Engineer: The target is subunit IIA of a PTS lactose/cellobiose transporter from Holdemania, and the site is a mostly helical surface with an adjoining loop. The binder is a nanobody, numbered sequentially rather than by an antibody scheme.

Target: MKYTNEDLNQVAMQIILHAGNGRTILNSIFEKLDENPEHFLKEAKKEITEAHKLQTGVLQTTINDDNFHPTLLFSHAQDTLMSIYSEYHTTVNLLKLKRFLQDQPHE

Starting nanobody: EVQLVESGGGVVQPGGSLRLSCAASGFALSDYPMYWYRQAAGIERELIASIYLLGDTDYVDSVKGRFTISRDNSENTMYLQMNSLRAEDTGLYYCASFVFDRRDPSRITRYWGQGTLVTVSS

A model of the two together, with the target as the first chain:
Amino acid sequence: MKYTNEDLNQVAMQIILHAGNGRTILNSIFEKLDENPEHFLKEAKKEITEAHKLQTGVLQTTINDDNFHPTLLFSHAQDTLMSIYSEYHTTVNLLKLKRFLQDQPHE
Amino acid sequence: EVQLVESGGGVVQPGGSLRLSCAASGFALSDYPMYWYRQAAGIERELIASIYLLGDTDYVDSVKGRFTISRDNSENTMYLQMNSLRAEDTGLYYCASFVFDRRDPSRITRYWGQGTLVTVSS
């Protein structure tokens, strides 16, 4: 499958949409701290993974195409996706820290 | 310097199993989506398995249920467990990652290993 610049921008918009949905779900964890976060983490991971699948679909078509150049919007979509991945990882680490502090014995 | 080195290929009978390894150096494979491709004689490389940054996986239909991609971040190594092997699985197996250039986002660097040969025959 070959991607025109219009096709790349359409995929880029879908990547940005899924990344944004993931961010919104992650933010819900911090608005609902008394709820079990595992459902929100699972749903955010699903959105981030869908964005990665879209990116992979484009990159797979380029493995034999020496002339492939992503559009500016497609490159921006990659940056947005990496930003949301970083937010996911940070959220997981904050939740680990929260569990550690709750499990500390009192002296 | 980034390097990907595959190992674990060999000759196996139909129905048998193999485990391929992809050792990465020069970058943390946990920071990038990682892929297994295969190439049969006379055919272009085919993406067969993907593992994404958060551990989710995806497979081409012909290997679903038989192959499992995984990674061990502490050893910076990715694996492909291949079960119920068929003659059609014969080919050269590559690990890969594709990285956008930090200084030039219009440029993608494609890292490939050298490949490891899997032969499924009686």
């Amino acid at each position: 499958m070959k991607y025109t610049n219009e096709d790349l921008n359409q995929v880029a918009m879908q990547i940005i949409l899924h990344a944004g949905n993931g961010r919104t779900i992650l933010n819900s964890i911090f608005e609902k701290l008394d709820e079990n976060p595992e459902h929100f983490l699972k749903e955010a991971k699903k959105e981030i993974t869908e964005a990665h699948k879209l990116q992979t679909g484009v990159l797979q078509t380029t493995i034999n195409d020496d002339n492939f150049h992503p559009t500016l919007l497609f490159s921006h979509a990659q940056d947005t996706l990496m930003s949301i991945y970083s937010e996911y990882h940070t959220t997981v680490n904050l939740l680990k820290l929260k569990r550690f502090l709750q499990d500390q014995p009192h002296e | 310097e980034v390097q990907l080195v595959e190992s674990g290929g060999g000759v196996v009978q139909p129905g048998g199993s193999l485990r391929l390894s992809c050792a990465a150096s020069g970058f943390a494979l946990s920071d990038y989506p990682m892929y297994w491709y295969r190439q049969a004689a006379g055919i272009e490389r085919e993406l067969i398995a993907s593992i994404y940054l958060l551990g989710d996986t995806d497979y081409v239909d012909s290997v679903k249920g038989r192959f499992t991609i995984s990674r061990d971040n502490s050893e910076n190594t990715m694996y492909l467990q291949m079960n119920s092997l068929r003659a059609e699985d014969t080919g050269l197996y590559y690990c890969a990652s594709f990285v956008f250039d930090r200084r030039d986002p219009s440029r993608i660097t494609r890292y490939w290993g050298q490949g490891t040969l899997v032969t499924v025959s009686s």

What does the interface look like?

Analyst: The structures and binding effects here may be plausible, but all are computed rather than measured. The nanobody's CDR2 lies against the target around Lys45 to Lys53 and Tyr85, while CDR1 reaches target Thr56. CDR3 covers the target from Leu59 through the loop to Gln78, and framework residues meet target Gln60 and Ile63.

Engineer: What does Tyr35→Asp/Tyr52→Gln do to the starting nanobody?

Analyst: It is expected to hurt badly. In CDR1, Tyr35 rests against target Thr56 and hydrogen-bonds to it, while Tyr52 in CDR2 lies across target Thr49, His52 and Lys53. With both rings gone, the variant has no reliable placement on the target.

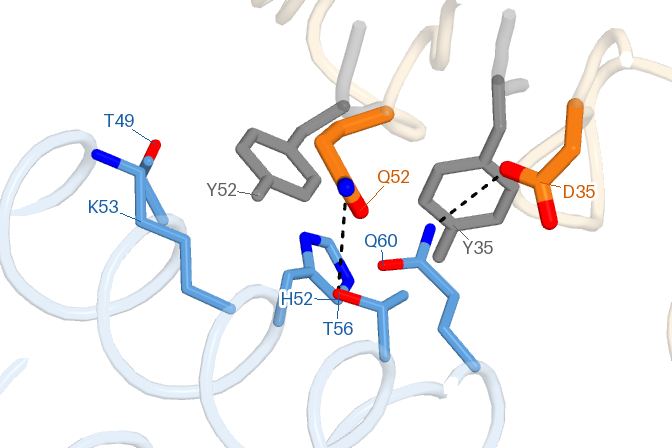
Tyr35→Asp/Tyr52→Gln, with old side chains gray, new ones orange, and target Thr49, His52, Lys53 and Thr56 blue. Here and below, any dashes link polar atoms that lie close in one sampled model; some don't hold up in repeat predictions, and the text doesn't count them.

Engineer: And Tyr52→Gln alone?

Analyst: That is also expected to hurt badly. Glutamine can hydrogen-bond, but it probably cannot replace a broad ring lying along the target helix. Its own contacts are too uncertain to describe.

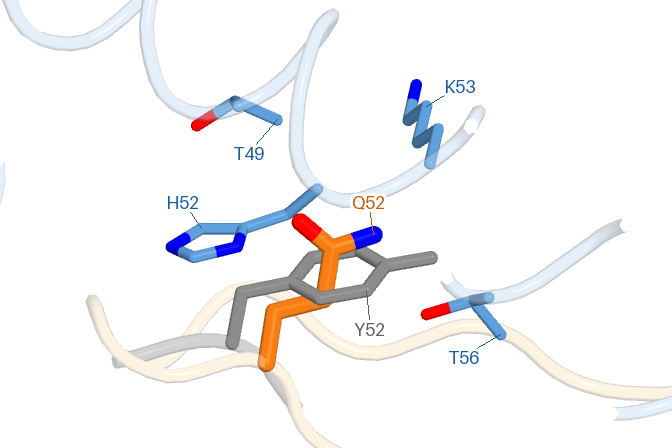
Tyr52→Gln beside target Thr49, His52 and Lys53.

Engineer: How about Tyr35→Glu/Phe100→Met?

Analyst: The pair is expected to hurt a great deal. It removes both the ring on target Thr56 and the CDR3 ring against target Pro70, Phe74 and Gln78. No dependable arrangement emerges, and the two effects cannot be separated.

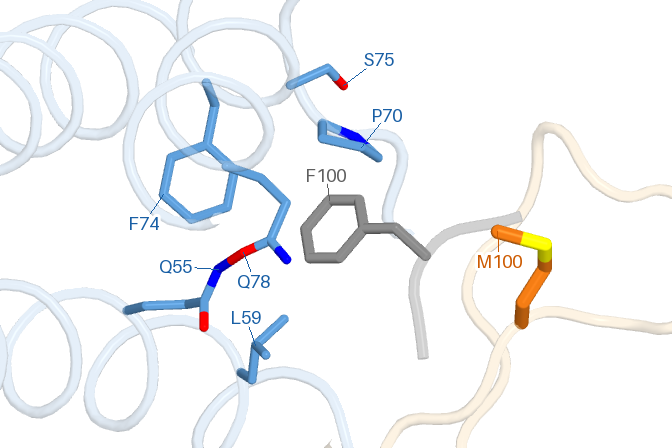
Phe100→Met overlaid on the earlier pose, near target Pro70, Phe74 and Gln78.

Engineer: What about Asp31→Gly?

Analyst: Little change is expected, so the starting design remains the current lead. This CDR1 position only grazes target Met82 with either residue, which suggests the aspartate contributes little.

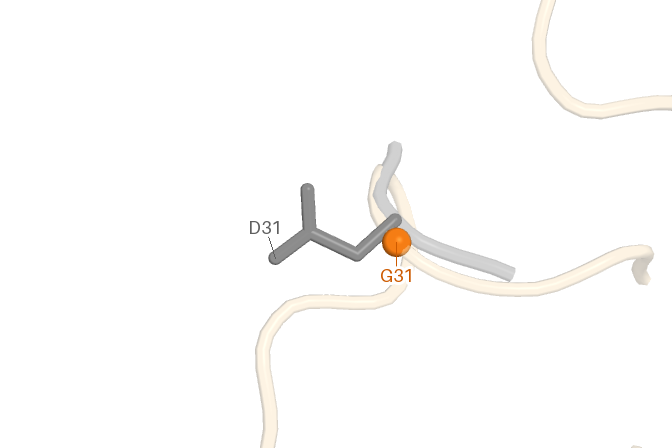
Asp31→Gly, with no target residue near enough to draw.

Engineer: What happens with Tyr35→Ser?

Analyst: It is expected to hurt severely, and the nanobody's placement becomes uncertain. Serine keeps a hydroxyl but holds it close to the backbone, so the contact with target Thr56 seems to need tyrosine's reach and bulk.

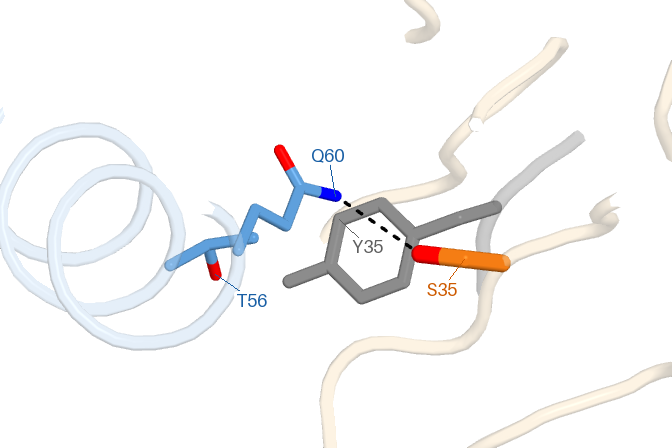
Tyr35→Ser near target Thr56 and Gln60.

Engineer: And Tyr35→Gln/Ser106→Leu?

Analyst: This variant is expected to hurt greatly, with no trustworthy contacts to examine. Ser106 in CDR3 only skims target His69, Pro70 and Ser75. Losing Tyr35 is the likelier cause, though the leucine's effect is not isolated.

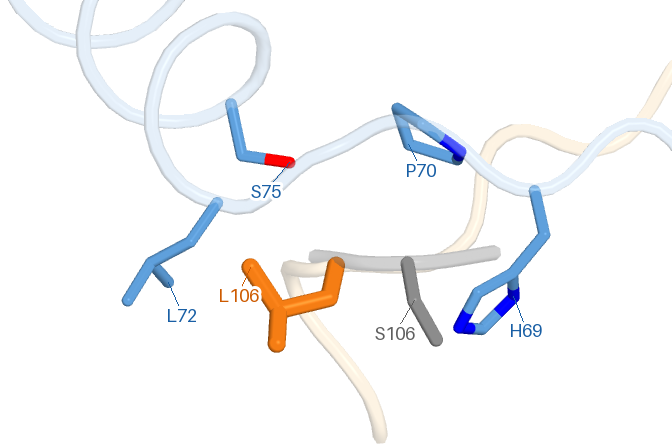
Ser106→Leu near target His69, Pro70, Leu72 and Ser75.

Engineer: How does Tyr35→Leu/Tyr52→Arg fare?

Analyst: It too is expected to hurt badly, leaving the complex poorly defined. Leucine is hydrophobic but cannot hydrogen-bond to target Thr56, and arginine could bring positive charge near target Lys53. Either might contribute.

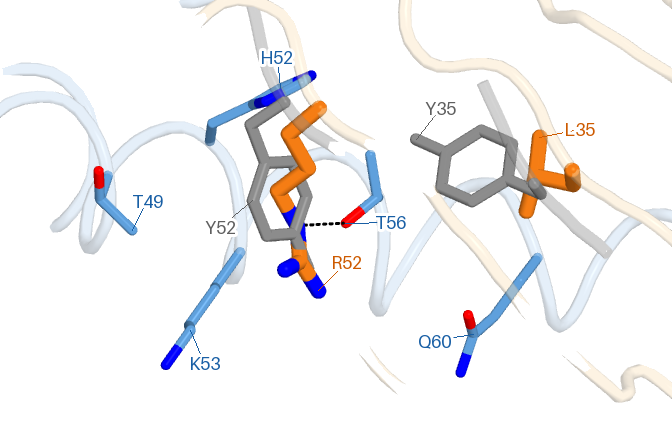
Tyr35→Leu/Tyr52→Arg with target Thr49, His52, Lys53 and Thr56.

Engineer: What about Phe98→Asp/Ser106→Tyr, both in CDR3?

Analyst: They are expected to hurt, though less severely. Phe98 sits against target Leu59 and Ile63, a hydrophobic patch where burying a carboxylate is probably costly. The variant has no clear placement, so the new tyrosine's part is unknown.

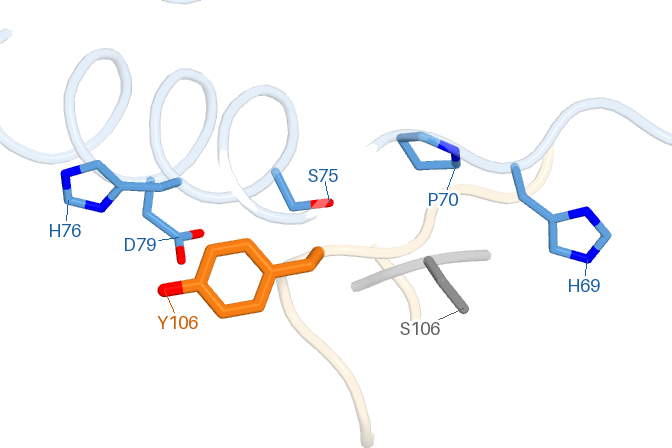
Ser106→Tyr overlaid on the earlier pose, near target His69, Pro70 and Ser75.

Engineer: What does Phe100→Ile/Ile108→Leu do?

Analyst: It is expected to help, and this variant becomes the current lead. Ile100 keeps the phenylalanine's contacts with target Pro70, Phe74 and Gln78 and adds Ser75. Leu108, also in CDR3, stays on target Leu59 and Phe68 but leaves Pro70. Nanobody Arg102 gains a salt bridge to target Asp79. The reshaped hydrophobic pair may seat the loop better, but neither mutation can be credited alone.

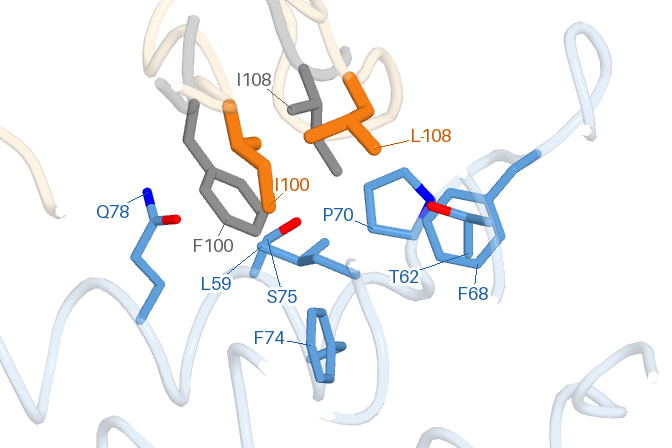
Phe100→Ile/Ile108→Leu among target Leu59, Phe68, Pro70, Phe74, Ser75 and Gln78.

Engineer: From there, what about Ile100→Phe/Ser106→Arg?

Analyst: No real difference is expected, and the current lead stays. Phe100 covers the same target patch plus Leu59. Arg106 keeps the backbone hydrogen bond that Ser106 now makes to target His69 and reaches Leu72, but nanobody Arg102 loses its salt bridge. The gains and the loss may cancel.

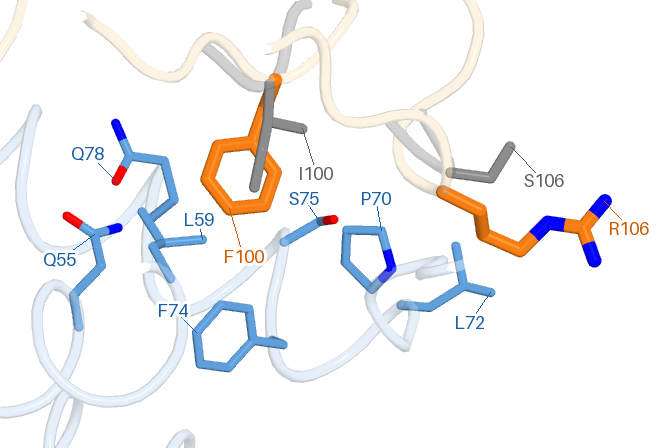
Ile100→Phe/Ser106→Arg with target Leu59, Pro70, Leu72 and Phe74.

Engineer: And Ile100→Leu/Leu108→Tyr?

Analyst: That combination is expected to hurt. Leu100 makes no consistent contact, and Tyr108 leaves target Leu59 and Phe68 to touch Gln78 and hydrogen-bond to Gln55. Nanobody Arg110 gains a salt bridge to target Asp66, but contacts from nanobody Tyr37, Arg102 and Ser106 disappear. The new polar links apparently do not repay the lost hydrophobic fit.

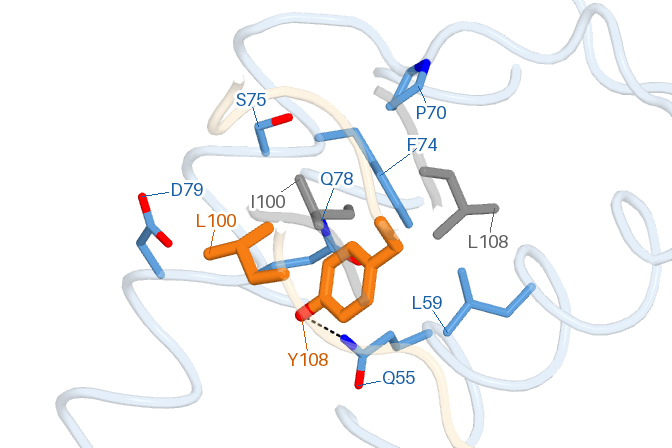
Ile100→Leu/Leu108→Tyr near target Gln55, Leu59, Phe74 and Gln78.

Engineer: What happens with Leu53→Pro in CDR2?

Analyst: Proline is expected to help, and it joins the current lead. Leu53 touches target Met82 and Tyr85, whereas Pro53 lies against His52 and Tyr85. Its compact ring may suit those aromatic neighbors or stiffen the loop. Contacts alone do not explain the gain, since nanobody Tyr37 and Asp56 lose some packing and Arg102 loses its salt bridge.

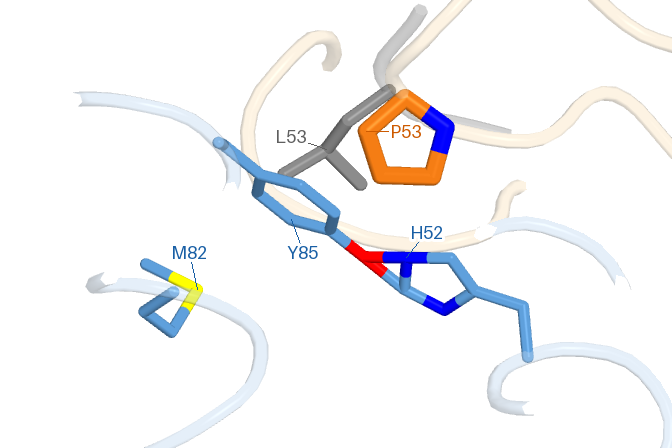
Leu53→Pro beside target His52, Met82 and Tyr85.

Engineer: How about Asp31→Phe/Pro33→Val in CDR1?

Analyst: Together they are expected to help, and both carry forward. Asp31 only brushes target Met82 and Tyr85, while Phe31 settles against Tyr85. Val33 keeps proline's contact with target His52. Added aromatic packing is a plausible reason, although valine could also matter by changing the backbone's freedom.

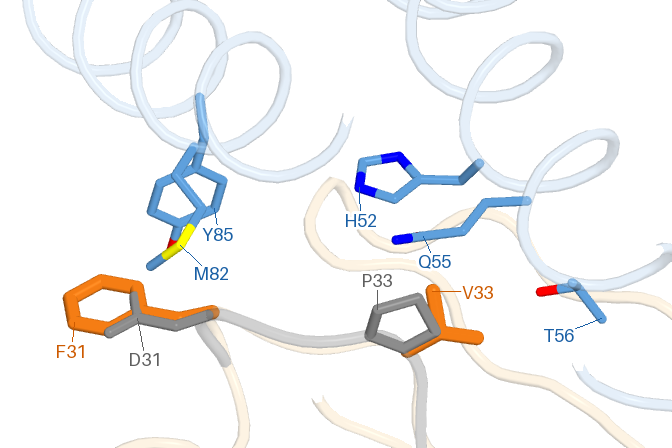
Asp31→Phe/Pro33→Val with target His52, Met82 and Tyr85.

Engineer: And Phe31→Leu/Ser106→Gly?

Analyst: The expected effect is about neutral, so neither is kept. Leu31 still meets target Tyr85, suggesting that a nonaromatic hydrophobic group can serve. Gly106 loses the backbone hydrogen bond to target His69 with no evident net cost.

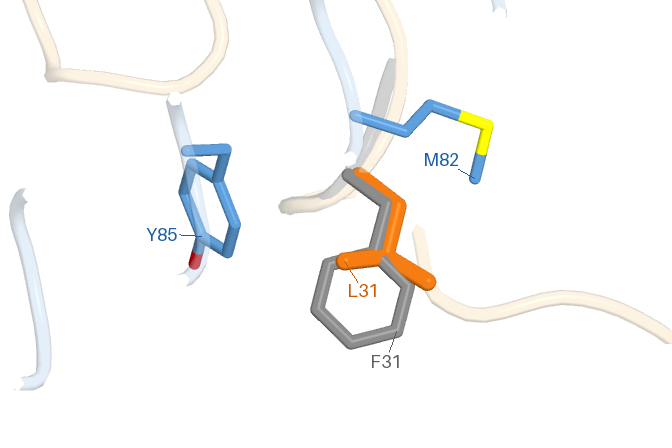
Phe31→Leu beside target Met82 and Tyr85.

Engineer: What does Ser30→Arg/Arg107→Ser do?

Analyst: It is expected neither to help nor to hurt, and the current lead stands. Before and after, position 30 in CDR1 just grazes target Tyr85, as position 107 in CDR3 does target Pro70. Both appear peripheral.

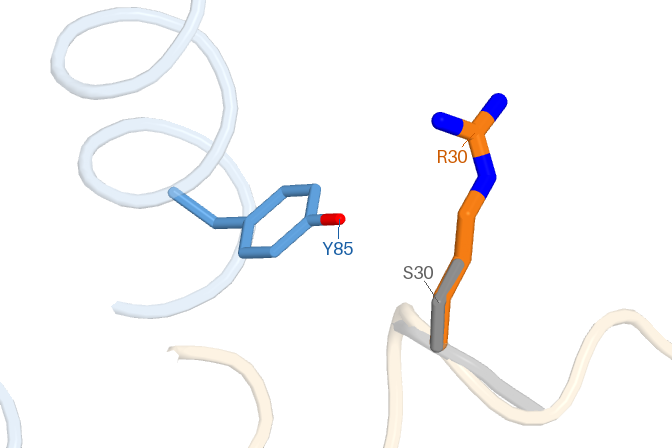
Ser30→Arg, from the paired variant, near target Tyr85.

Engineer: And Ser30→Arg by itself?

Analyst: Again little change is expected, and the serine stays. Arg30 now leans on target Tyr85 and nanobody Phe31 reaches target Met82, while nanobody Phe98 loses target Ile63. A new contact at the rim need not improve the whole interface.

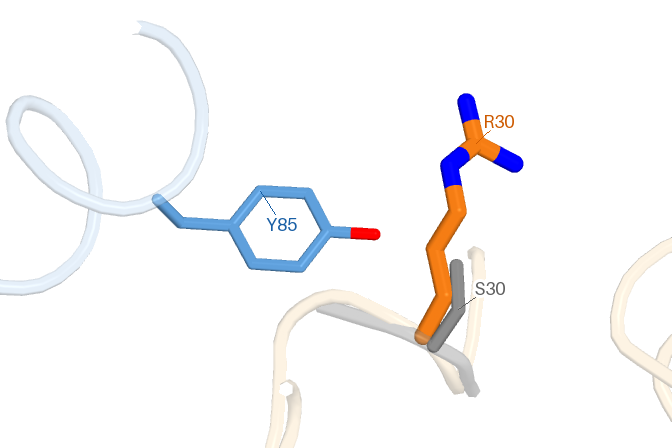
Ser30→Arg alone, near target Tyr85.

Engineer: How does Ile100→Glu/Ser106→Ile fare?

Analyst: It is expected to hurt badly. Glu100 gives up the contacts with target Pro70, Phe74, Ser75 and Gln78, including a backbone hydrogen bond to Gln78. Ile106 rests on target His69 and moves its backbone hydrogen bond to Ser75, which loses its bond with nanobody Pro105. Other contacts shift too. Charge at a largely hydrophobic patch is the likely problem, though it is not isolated.

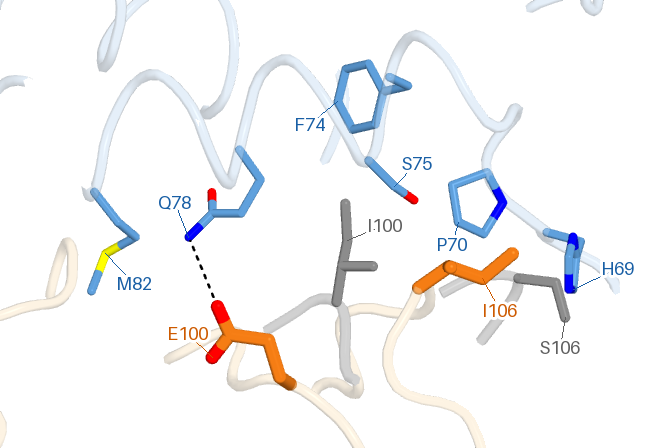
Ile100→Glu/Ser106→Ile among target His69, Pro70, Phe74, Ser75 and Gln78.

Engineer: What about Val33→Asp/Leu108→Ile?

Analyst: This pair is expected to hurt greatly, which the contacts do not explain. Asp33 still touches target His52 and adds hydrogen bonds to it and Gln55. Ile108 keeps target Leu59 and Phe68 and regains Pro70. Stripping water from the aspartate may cost more than its bonds return, but the isoleucine could share the blame.

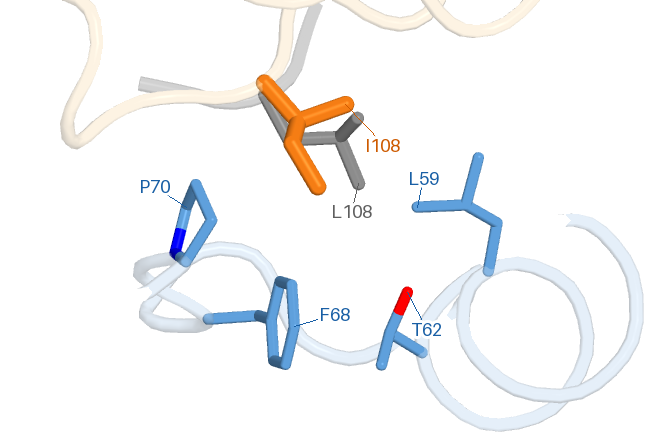
Leu108→Ile beside target Leu59, Thr62, Phe68 and Pro70.

Engineer: Which design comes out best overall?

Analyst: The one carrying Asp31→Phe/Pro33→Val/Leu53→Pro/Phe100→Ile/Ile108→Leu. Together these mutations are expected to help greatly relative to the start, although confidence in the predicted interface is only moderate.

Its sequence is: EVQLVESGGGVVQPGGSLRLSCAASGFALSFYVMYWYRQAAGIERELIASIYPLGDTDYVDSVKGRFTISRDNSENTMYLQMNSLRAEDTGLYYCASFVIDRRDPSRLTRYWGQGTLVTVSS

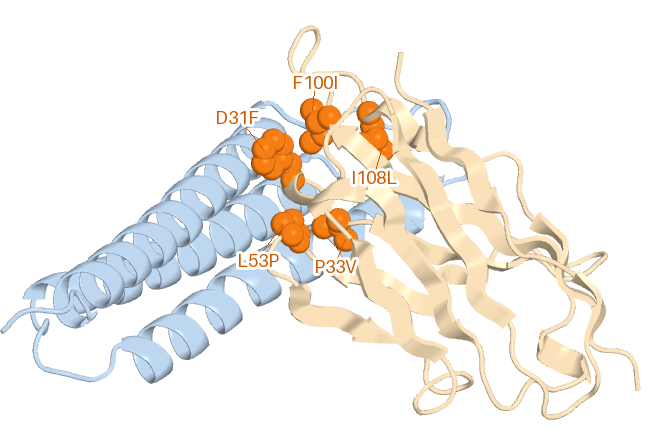
The final complex, with the target pale blue, the nanobody pale orange and the mutated side chains as orange spheres.

Engineer: So what does this target want from a binder?

Analyst: The predictions favor keeping nanobody Tyr35 on target Thr56 and nanobody Tyr52 across target Thr49, His52 and Lys53. Every variant replacing either is expected to hurt badly.

In CDR3 they favor hydrophobic side chains of suitable shape: Phe98 on target Leu59 and Ile63, isoleucine or perhaps phenylalanine at 100 on target Pro70 and Phe74, and Leu108 on target Leu59 and Phe68. Around target His52 and Tyr85, they favor nanobody Pro53, along with Val33 and a hydrophobic residue at 31. The modelled salt bridges from nanobody Asp56 and Arg102 to target Lys45 and Asp79 accompany this packing, but no variant mutates them.

Nanobody positions 30, 106 and 107 look more permissive. The predictions argue against acidic residues at 33, 98 and 100, though each appears only alongside another mutation, and against trading close hydrophobic packing for extra hydrogen bonds.